User: The target is a phage transcriptional regulator from Enterobacterales.

Target sequence: MSPVQFCKQLNGVNINQVNLFLESRHFLYDAEKDIYKSYVWRVHAYARDKYLTESPYIATTGFRQRQCYKIVLLKKGASWLYQQYLKGKLPMKKDWNGEFTHDKYSQVA

Starting binder: PNYRKLALQAVREANDNDDSIYRELIDSEHDPKKDIYTFTAFAEPEKDESDPRIYRIDIYKENGEVKVDIERIA

Backbone model:
């Protein structure tokens, strides 16, 4: 499970800002660093194999193949991330209703 | 000026600025002859969506002004 996939289960989180949040906390870094190219997220050494890990895969776009990395949330990382959510530290959507729930089914009207 | 952010914003606007739709740049290329930067991106509705939307975003300068063109390709 990725951090983005985990945060999809948390009411109101802006999932488009989760990796940027993790970068700001020095859990992730952008290995590309070029504002004219796609992000390439990698795990910082001190977070590696404790909070996050990487799962390598080959991405194919047309005829190109590239080494890519899926960011995987570990148990300690999930606990930490959920605590950040409860503390109001995660990036939230503009229309968030202010509730801290971890079950999207509780939001069905 | 930050082309990766401009590309993501274009995809966001193409999806009604809905932050429940996950967006990601999955490829980027530069044509040095035309000086055009092309991004490939997807937009995935909130979980259980199996068919993401695929976009091509072209960013270039025209008379010193940055232009952003977006097209859904799948």
């Amino acid at each position: 499970m990725s951090p983005v996939q985990f945060c999809k289960q948390l009411n109101g989180v802006n999932i488009n800002q989760v990796n940027l949040f993790l970068e700001s906390r020095h859990f992730l870094y952008d290995a590309e660093k070029d504002i004219y190219k796609s992000y390439v997220w990698r795990v910082h050494a001190y977070a590696r194999d404790k909070y996050l890990t990487e799962s390598p895969y080959i991405a194919t776009t047309g005829f190109r193949q590239r080494q890519c990395y899926k960011i995987v949330l570990l148990k300690k990382g999930a606990s930490w991330l959920y605590q950040q959510y409860l503390k109001g530290k995660l990036p939230m959507k503009k229309d968030w209703n202010g509730e801290f729930t971890h079950d999207k089914y509780s939001q069905v009207a | 000026p930050n082309y990766r952010k401009l590309a993501l914003q274009a995809v966001r606007e193409a999806n009604d600025n809905d932050d429940s739709i996950y967006r990601e740049l999955i490829d980027s290329e530069h044509d040095p002859k035309k000086d055009i930067y092309t991004f490939t991106a997807f937009a995935e509705p909130e979980k259980d969506e199996s068919d993401p939307r695929i976009y091509r975003i072209d960013i270039y300068k025209e008379n010193g002004e940055v232009k952003v063109d977006i097209e859904r390709i799948a």

Reply: All structures and outcomes here are computed predictions, with no experiment behind them.

User: The first round combines Arg4Phe, Glu29Leu and Phe39Thr. Binder Arg4 forms a salt bridge with target Asp30 and hydrogen-bonds to the nearby loop's backbone. Binder Glu29 grazes target Arg64, and binder Phe39 rests against target Tyr36 and Lys37. Say whether these edits raise binding.

Reply: They don't; predicted binding falls, and the starting design remains the current lead. No reliable pose emerges. Losing arginine's polar contacts could explain this, but the edits aren't tested separately.

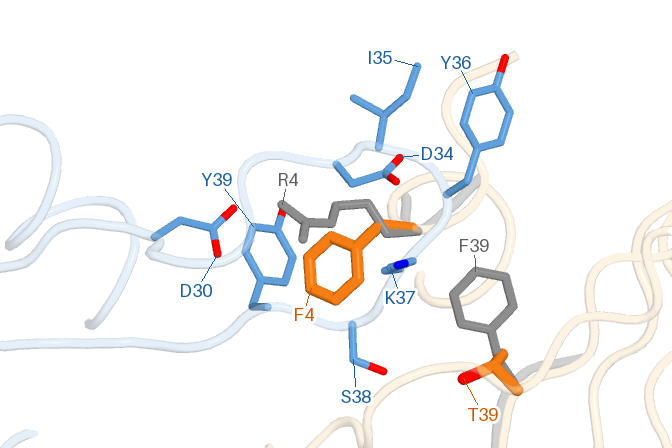
Arg4Phe and Phe39Thr overlaid on the earlier pose near target Asp30, Tyr36 and Lys37, with old side chains gray, new ones orange and target residues blue. Only one of the repeated predictions is pictured each time, with dashes for its possible hydrogen bonds; a bond that most other predictions lack is treated as absent in the text.

User: Binder Arg23, in the first strand, touches target Asn16 and hydrogen-bonds to it through the backbone. Is Arg23Val favourable?

Reply: Yes, the prediction is favourable, and this becomes the current lead. The backbone bond survives, binder Asn17 and Asp19 gain hydrogen bonds to target Lys94, and binder Glu49 replaces Glu44 as partner to target Lys8. Valine suits strands, though the benefit may come from these shifts elsewhere.

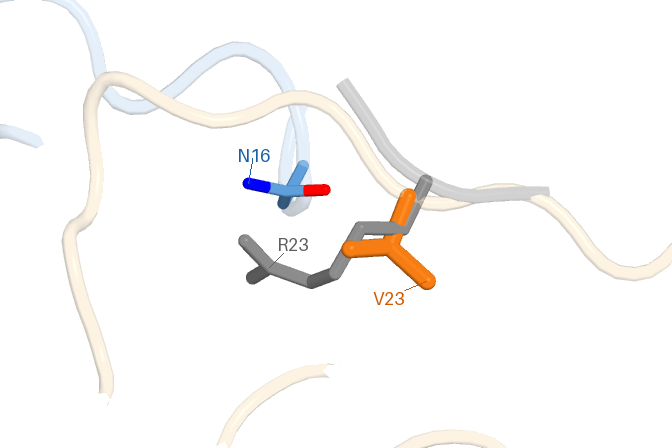
Arg23Val beside target Asn16.

User: Binder Arg4 still pairs with target Asp30, binder Asp19 contacts target Asn14, Lys93 and Lys94, and binder Ser28 meets target Lys37 and Ser38. Would I regret ordering Arg4Glu, Asp19Asn and Ser28Gly together?

Reply: Probably; predicted binding gets much worse, with no trustworthy placement. Glutamate could repel target Asp30, although the other edits also remove a charge and a hydrogen-bonding side chain.

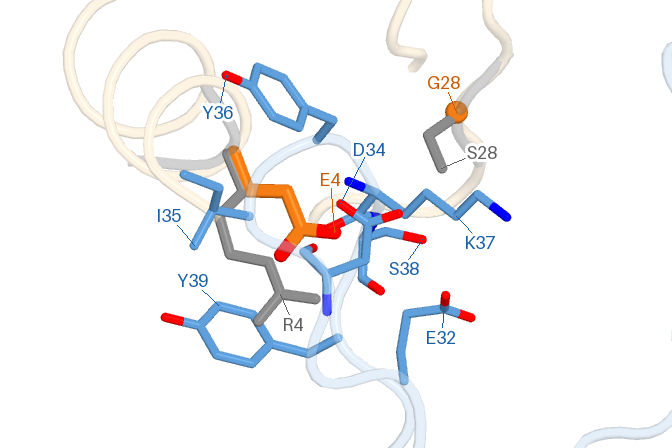
Arg4Glu and Ser28Gly overlaid on the earlier pose by the target's Asp34 to Tyr39 loop.

User: Binder Asn2, just before the helix, lies against target Ile35. Say whether Asn2Val raises binding.

Reply: It does in the prediction, and joins the current lead. Valine touches both Ile35 and Tyr36 of the target, while binder Arg4 rearranges its bonds to that loop. A compact nonpolar side chain probably suits these hydrophobic neighbours.

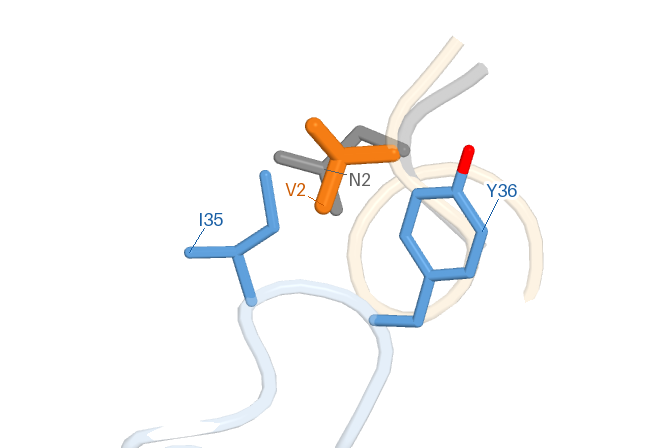
Asn2Val beside target Ile35 and Tyr36.

User: Ala74, at the binder's C-terminus, has no lasting contact with the target. Is Ala74Lys favourable?

Reply: Yes, it is predicted to help, and the current lead takes it on. Lysine makes no lasting contact either. Binder Asp27 gains a hydrogen bond to target Thr61, but the contacts don't explain how this edit helps.

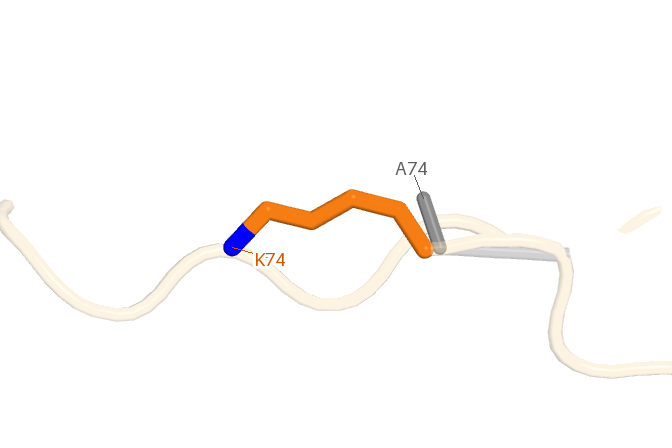
Ala74Lys, with no target residue close enough to draw.

User: Binder Arg4 grips target Asp30 and the adjoining loop, binder Ile21 bonds through its backbone to target Asn16, and binder Tyr37 contacts target Asp34, Tyr36 and Lys37. Is the set Arg4Tyr, Ile21Ser and Tyr37His something I'd regret ordering?

Reply: Probably; expected binding drops sharply, and the complex can't be placed with confidence. Tyrosine cannot replace arginine's salt bridge, but any of the edits could contribute.

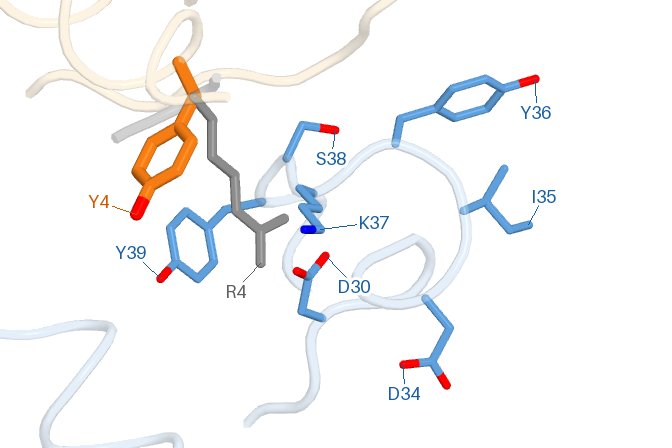
Arg4Tyr near target Asp30 and the Asp34 to Tyr39 loop.

User: Binder Val23 makes just its backbone bond to target Asn16. Say whether Val23Tyr raises binding.

Reply: It doesn't; modelled binding falls steeply. The backbone bond remains, but binder Asp19 loses target Lys93 and Lys94. The rigid ring may disturb the neighbouring binder loop.

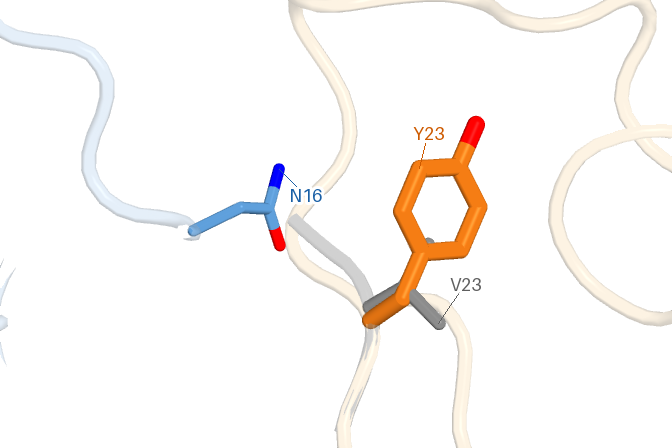
Val23Tyr beside target Asn16.

User: Binder Tyr22, in the first strand, sits against target Val4, Ile15 and Asn16. Is Tyr22Asn a favourable change?

Reply: No, it is predicted to be strongly unfavourable, leaving no dependable pose. A small polar side chain probably cannot cover the hydrophobic patch of target Val4 and Ile15.

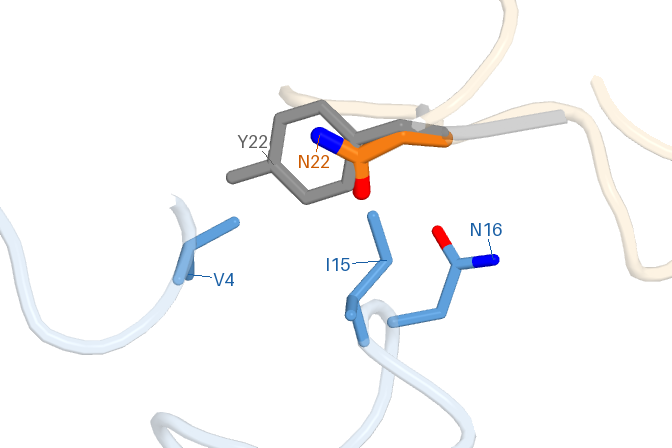
Tyr22Asn overlaid on the earlier pose near target Val4, Ile15 and Asn16.

User: Binder Tyr37, in the second strand, hydrogen-bonds to target Asp34 and leans on target Tyr36 and Lys37. Would I regret ordering Tyr37His alone?

Reply: Probably; computed binding is far weaker. Histidine keeps only target Tyr36, and binder Arg4 loses several bonds to the loop's backbone. The shorter ring apparently cannot reach target Asp34 or help hold that loop.

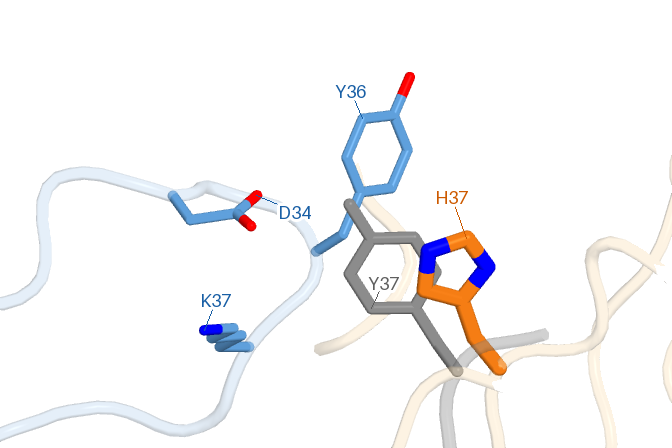
Tyr37His beside target Asp34, Tyr36 and Lys37.

User: Binder Glu46, in a loop, touches target Ile15 and forms a salt bridge with target Lys93. Say whether Glu46Met raises binding.

Reply: It doesn't; it lowers predicted binding substantially. Methionine contacts target Lys8 and Ile15, but the salt bridge is gone. Nonpolar contact seems a poor substitute for that charge pair.

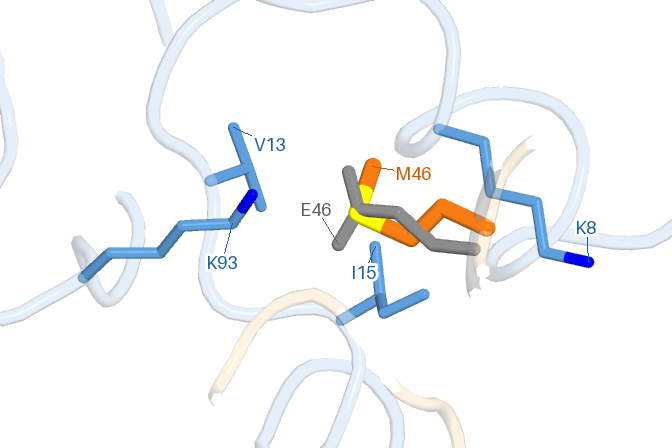
Glu46Met among target Lys8, Val13, Ile15 and Lys93.

User: Binder Tyr3, at the start of the helix, rests on target Tyr36. Is Tyr3Arg favourable?

Reply: No, the prediction is very unfavourable. Arginine still touches target Tyr36, but binder Val2 and Arg4 lose hold of target Ile35. The aromatic ring may help seat the helix tip.

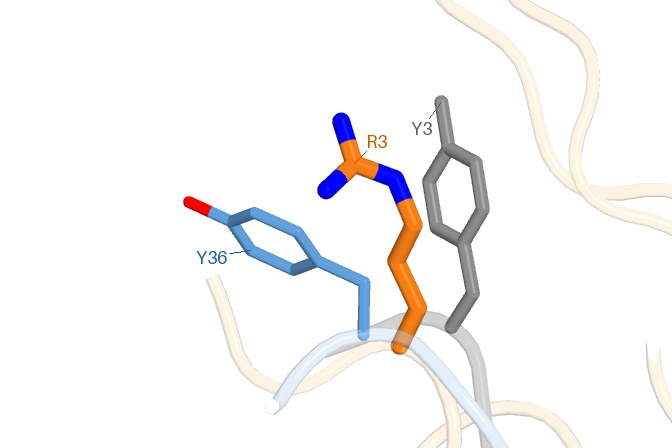
Tyr3Arg beside target Tyr36.

User: Binder Tyr22 covers target Val4 and Ile15, binder Val23 bonds to target Asn16, and binder Ser28 hydrogen-bonds to target Ser38. Would I regret ordering Tyr22Ser, Val23Gln and Ser28Met together?

Reply: Probably; predicted binding is much poorer, and the binder finds no convincing position. Losing the ring at 22 could suffice, judging by the asparagine variant, but these edits can't be separated.

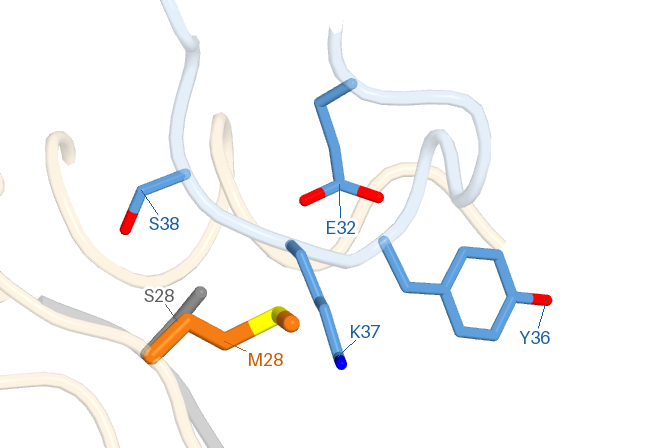
Ser28Met overlaid on the earlier pose near target Lys37 and Ser38.

User: Binder Val2 contacts target Ile35 and Tyr36. Say whether Val2Trp raises binding.

Reply: It doesn't; expected binding drops a long way. Tryptophan touches only target Ile35, which binder Arg4 now loses. The large ring probably crowds a spot that valine fits.

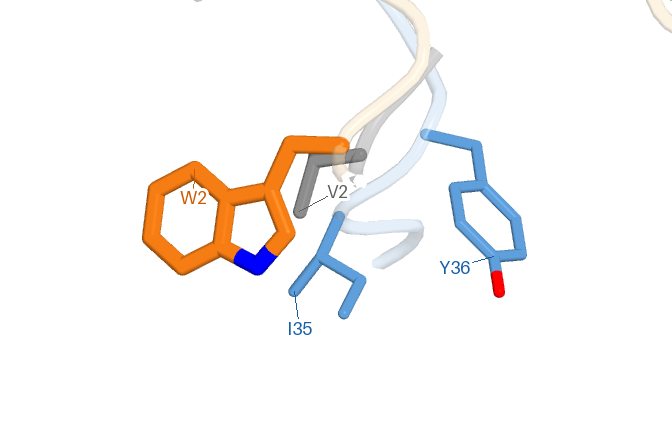
Val2Trp beside target Ile35 and Tyr36.

User: Binder Asp27 forms salt bridges with target Arg64 and Arg66, binder Ser28 bonds to target Ser38, and binder Glu49 pairs with target Lys8. Are Asp27Asn, Ser28Gln and Glu49Trp favourable together?

Reply: No, they are modelled as highly unfavourable, and the pose becomes uncertain. Removing acids that face basic target residues is a plausible cause, though the longer side chain at 28 may matter too.

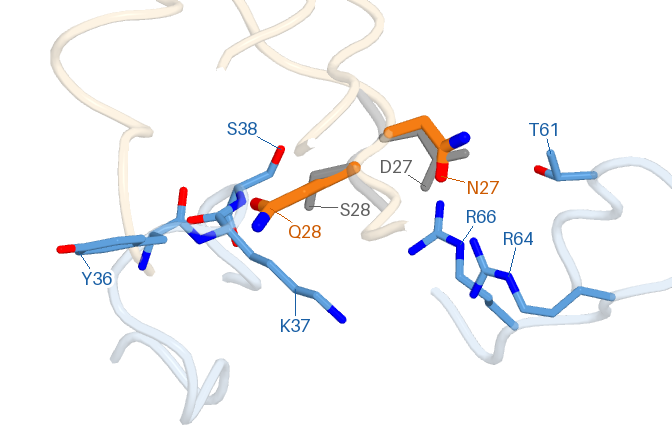
Asp27Asn and Ser28Gln overlaid on the earlier pose near target Ser38, Arg64 and Arg66.

User: Binder Lys5, in the helix, only brushes target Tyr39, while binder Ile21 and Val23 make backbone bonds to target Asn16. Is the set Lys5Leu, Ile21Val and Val23Arg something I'd regret ordering?

Reply: No, it improves predicted binding and becomes the current lead. The edited positions keep their contacts. Binder Ser20 gains a hydrogen bond to target Lys93, although binder Arg12 now sits near the like-charged target Lys94 and a few other contacts fade. No single edit can take the credit, and arginine's return shows that position 23 need not be small.

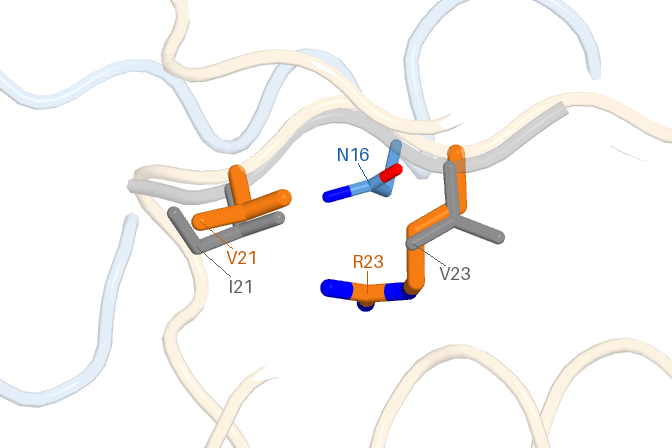
Val23Arg and Ile21Val beside target Asn16.

User: Binder Glu46 now touches target Lys8 and Ile15 and still pairs with target Lys93. Say whether Glu46Asp raises binding.

Reply: It doesn't; computed binding falls heavily. Aspartate keeps the charge but holds no stable target contact, probably because it is one carbon shorter. Taken with the methionine result, this suggests that both reach and charge matter.

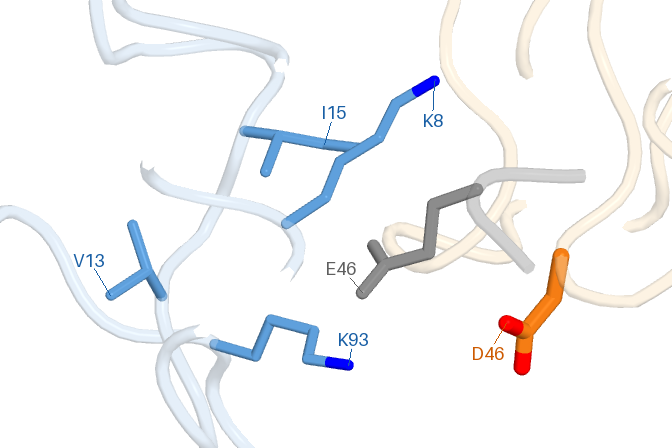
Glu46Asp near target Lys8, Val13, Ile15 and Lys93.

User: Binder Tyr22 lies on target Val4 and Ile15, binder Ile26 bonds through its backbone to target Arg66, and binder Glu46 pairs with target Lys93. Are Tyr22Phe, Ile26Phe and Glu46Trp favourable together?

Reply: No, the prediction is unfavourable. Binder Phe22 keeps the patch and adds target Asn16, and binder Phe26 keeps the backbone bond. Binder Trp46 has no persistent contact, and binder Glu49 loses target Lys8. Position 46 is the likeliest cause, though it isn't isolated here.

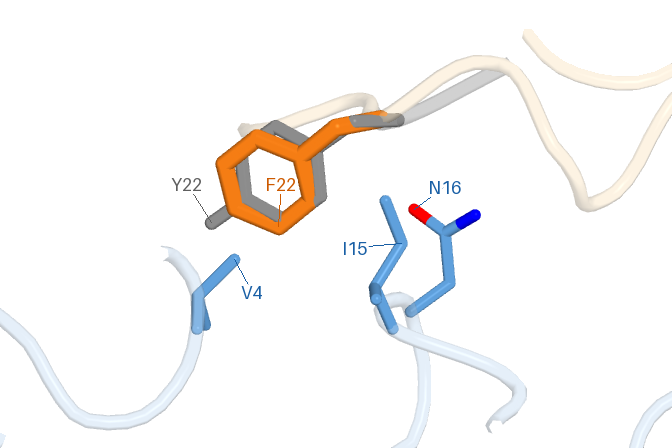
Tyr22Phe beside target Val4, Ile15 and Asn16.

User: Binder Asp19, in the loop before the first strand, nestles against target Asn14 and Lys93. Would I regret ordering Asp19Leu?

Reply: Probably; predicted binding is far worse, with no credible pose. Leucine likely suits this polar, lysine-rich spot poorly, and aspartate may also help shape the binder's loop.

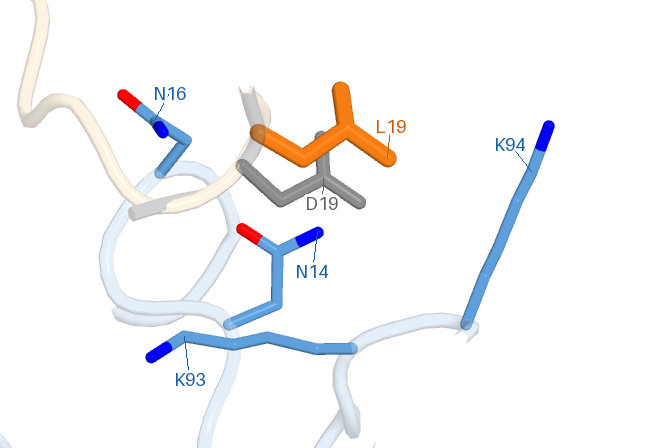
Asp19Leu overlaid on the earlier pose near target Asn14, Asn16, Lys93 and Lys94.

User: Which design comes out best, and what does this target want?

Reply: The best carries Asn2Val, Lys5Leu, Ile21Val and Ala74Lys, with Arg23 restored. It has a confidently modelled interface and is predicted to bind far better than the start.

Final binder: PVYRLLALQAVREANDNDDSVYRELIDSEHDPKKDIYTFTAFAEPEKDESDPRIYRIDIYKENGEVKVDIERIK

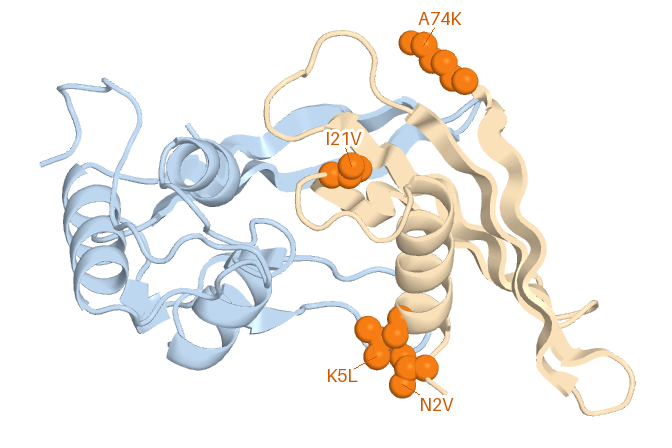
The final complex, with the target pale blue, the binder pale orange and side chains that differ from the start as orange spheres.

At the target's Asp34 to Tyr39 loop, the predictions favor a compact hydrophobic residue at binder position 2 and tyrosines at 3 and 37. Binder Arg4 ties this loop to target Asp30, though it is only ever replaced alongside other edits.

Along the binder's first strand, they favor an aromatic ring at 22 over target Val4 and Ile15. Positions 21, 23 and 26 bond through the backbone, and 23 accepts valine or arginine. Binder Asp27, facing target Arg64 and Arg66, and Ser28, facing target Ser38, look worth keeping, again on evidence from combined edits.

Near target Lys93, they favor aspartate at binder position 19 and glutamate's full length and charge at 46, while binder Glu44 and Glu49 pair with target Lys8. They count against tryptophan at 2, tyrosine at 23, losing the rings at 3 or 22, shortening 37 or 46, and making 19 or 46 hydrophobic.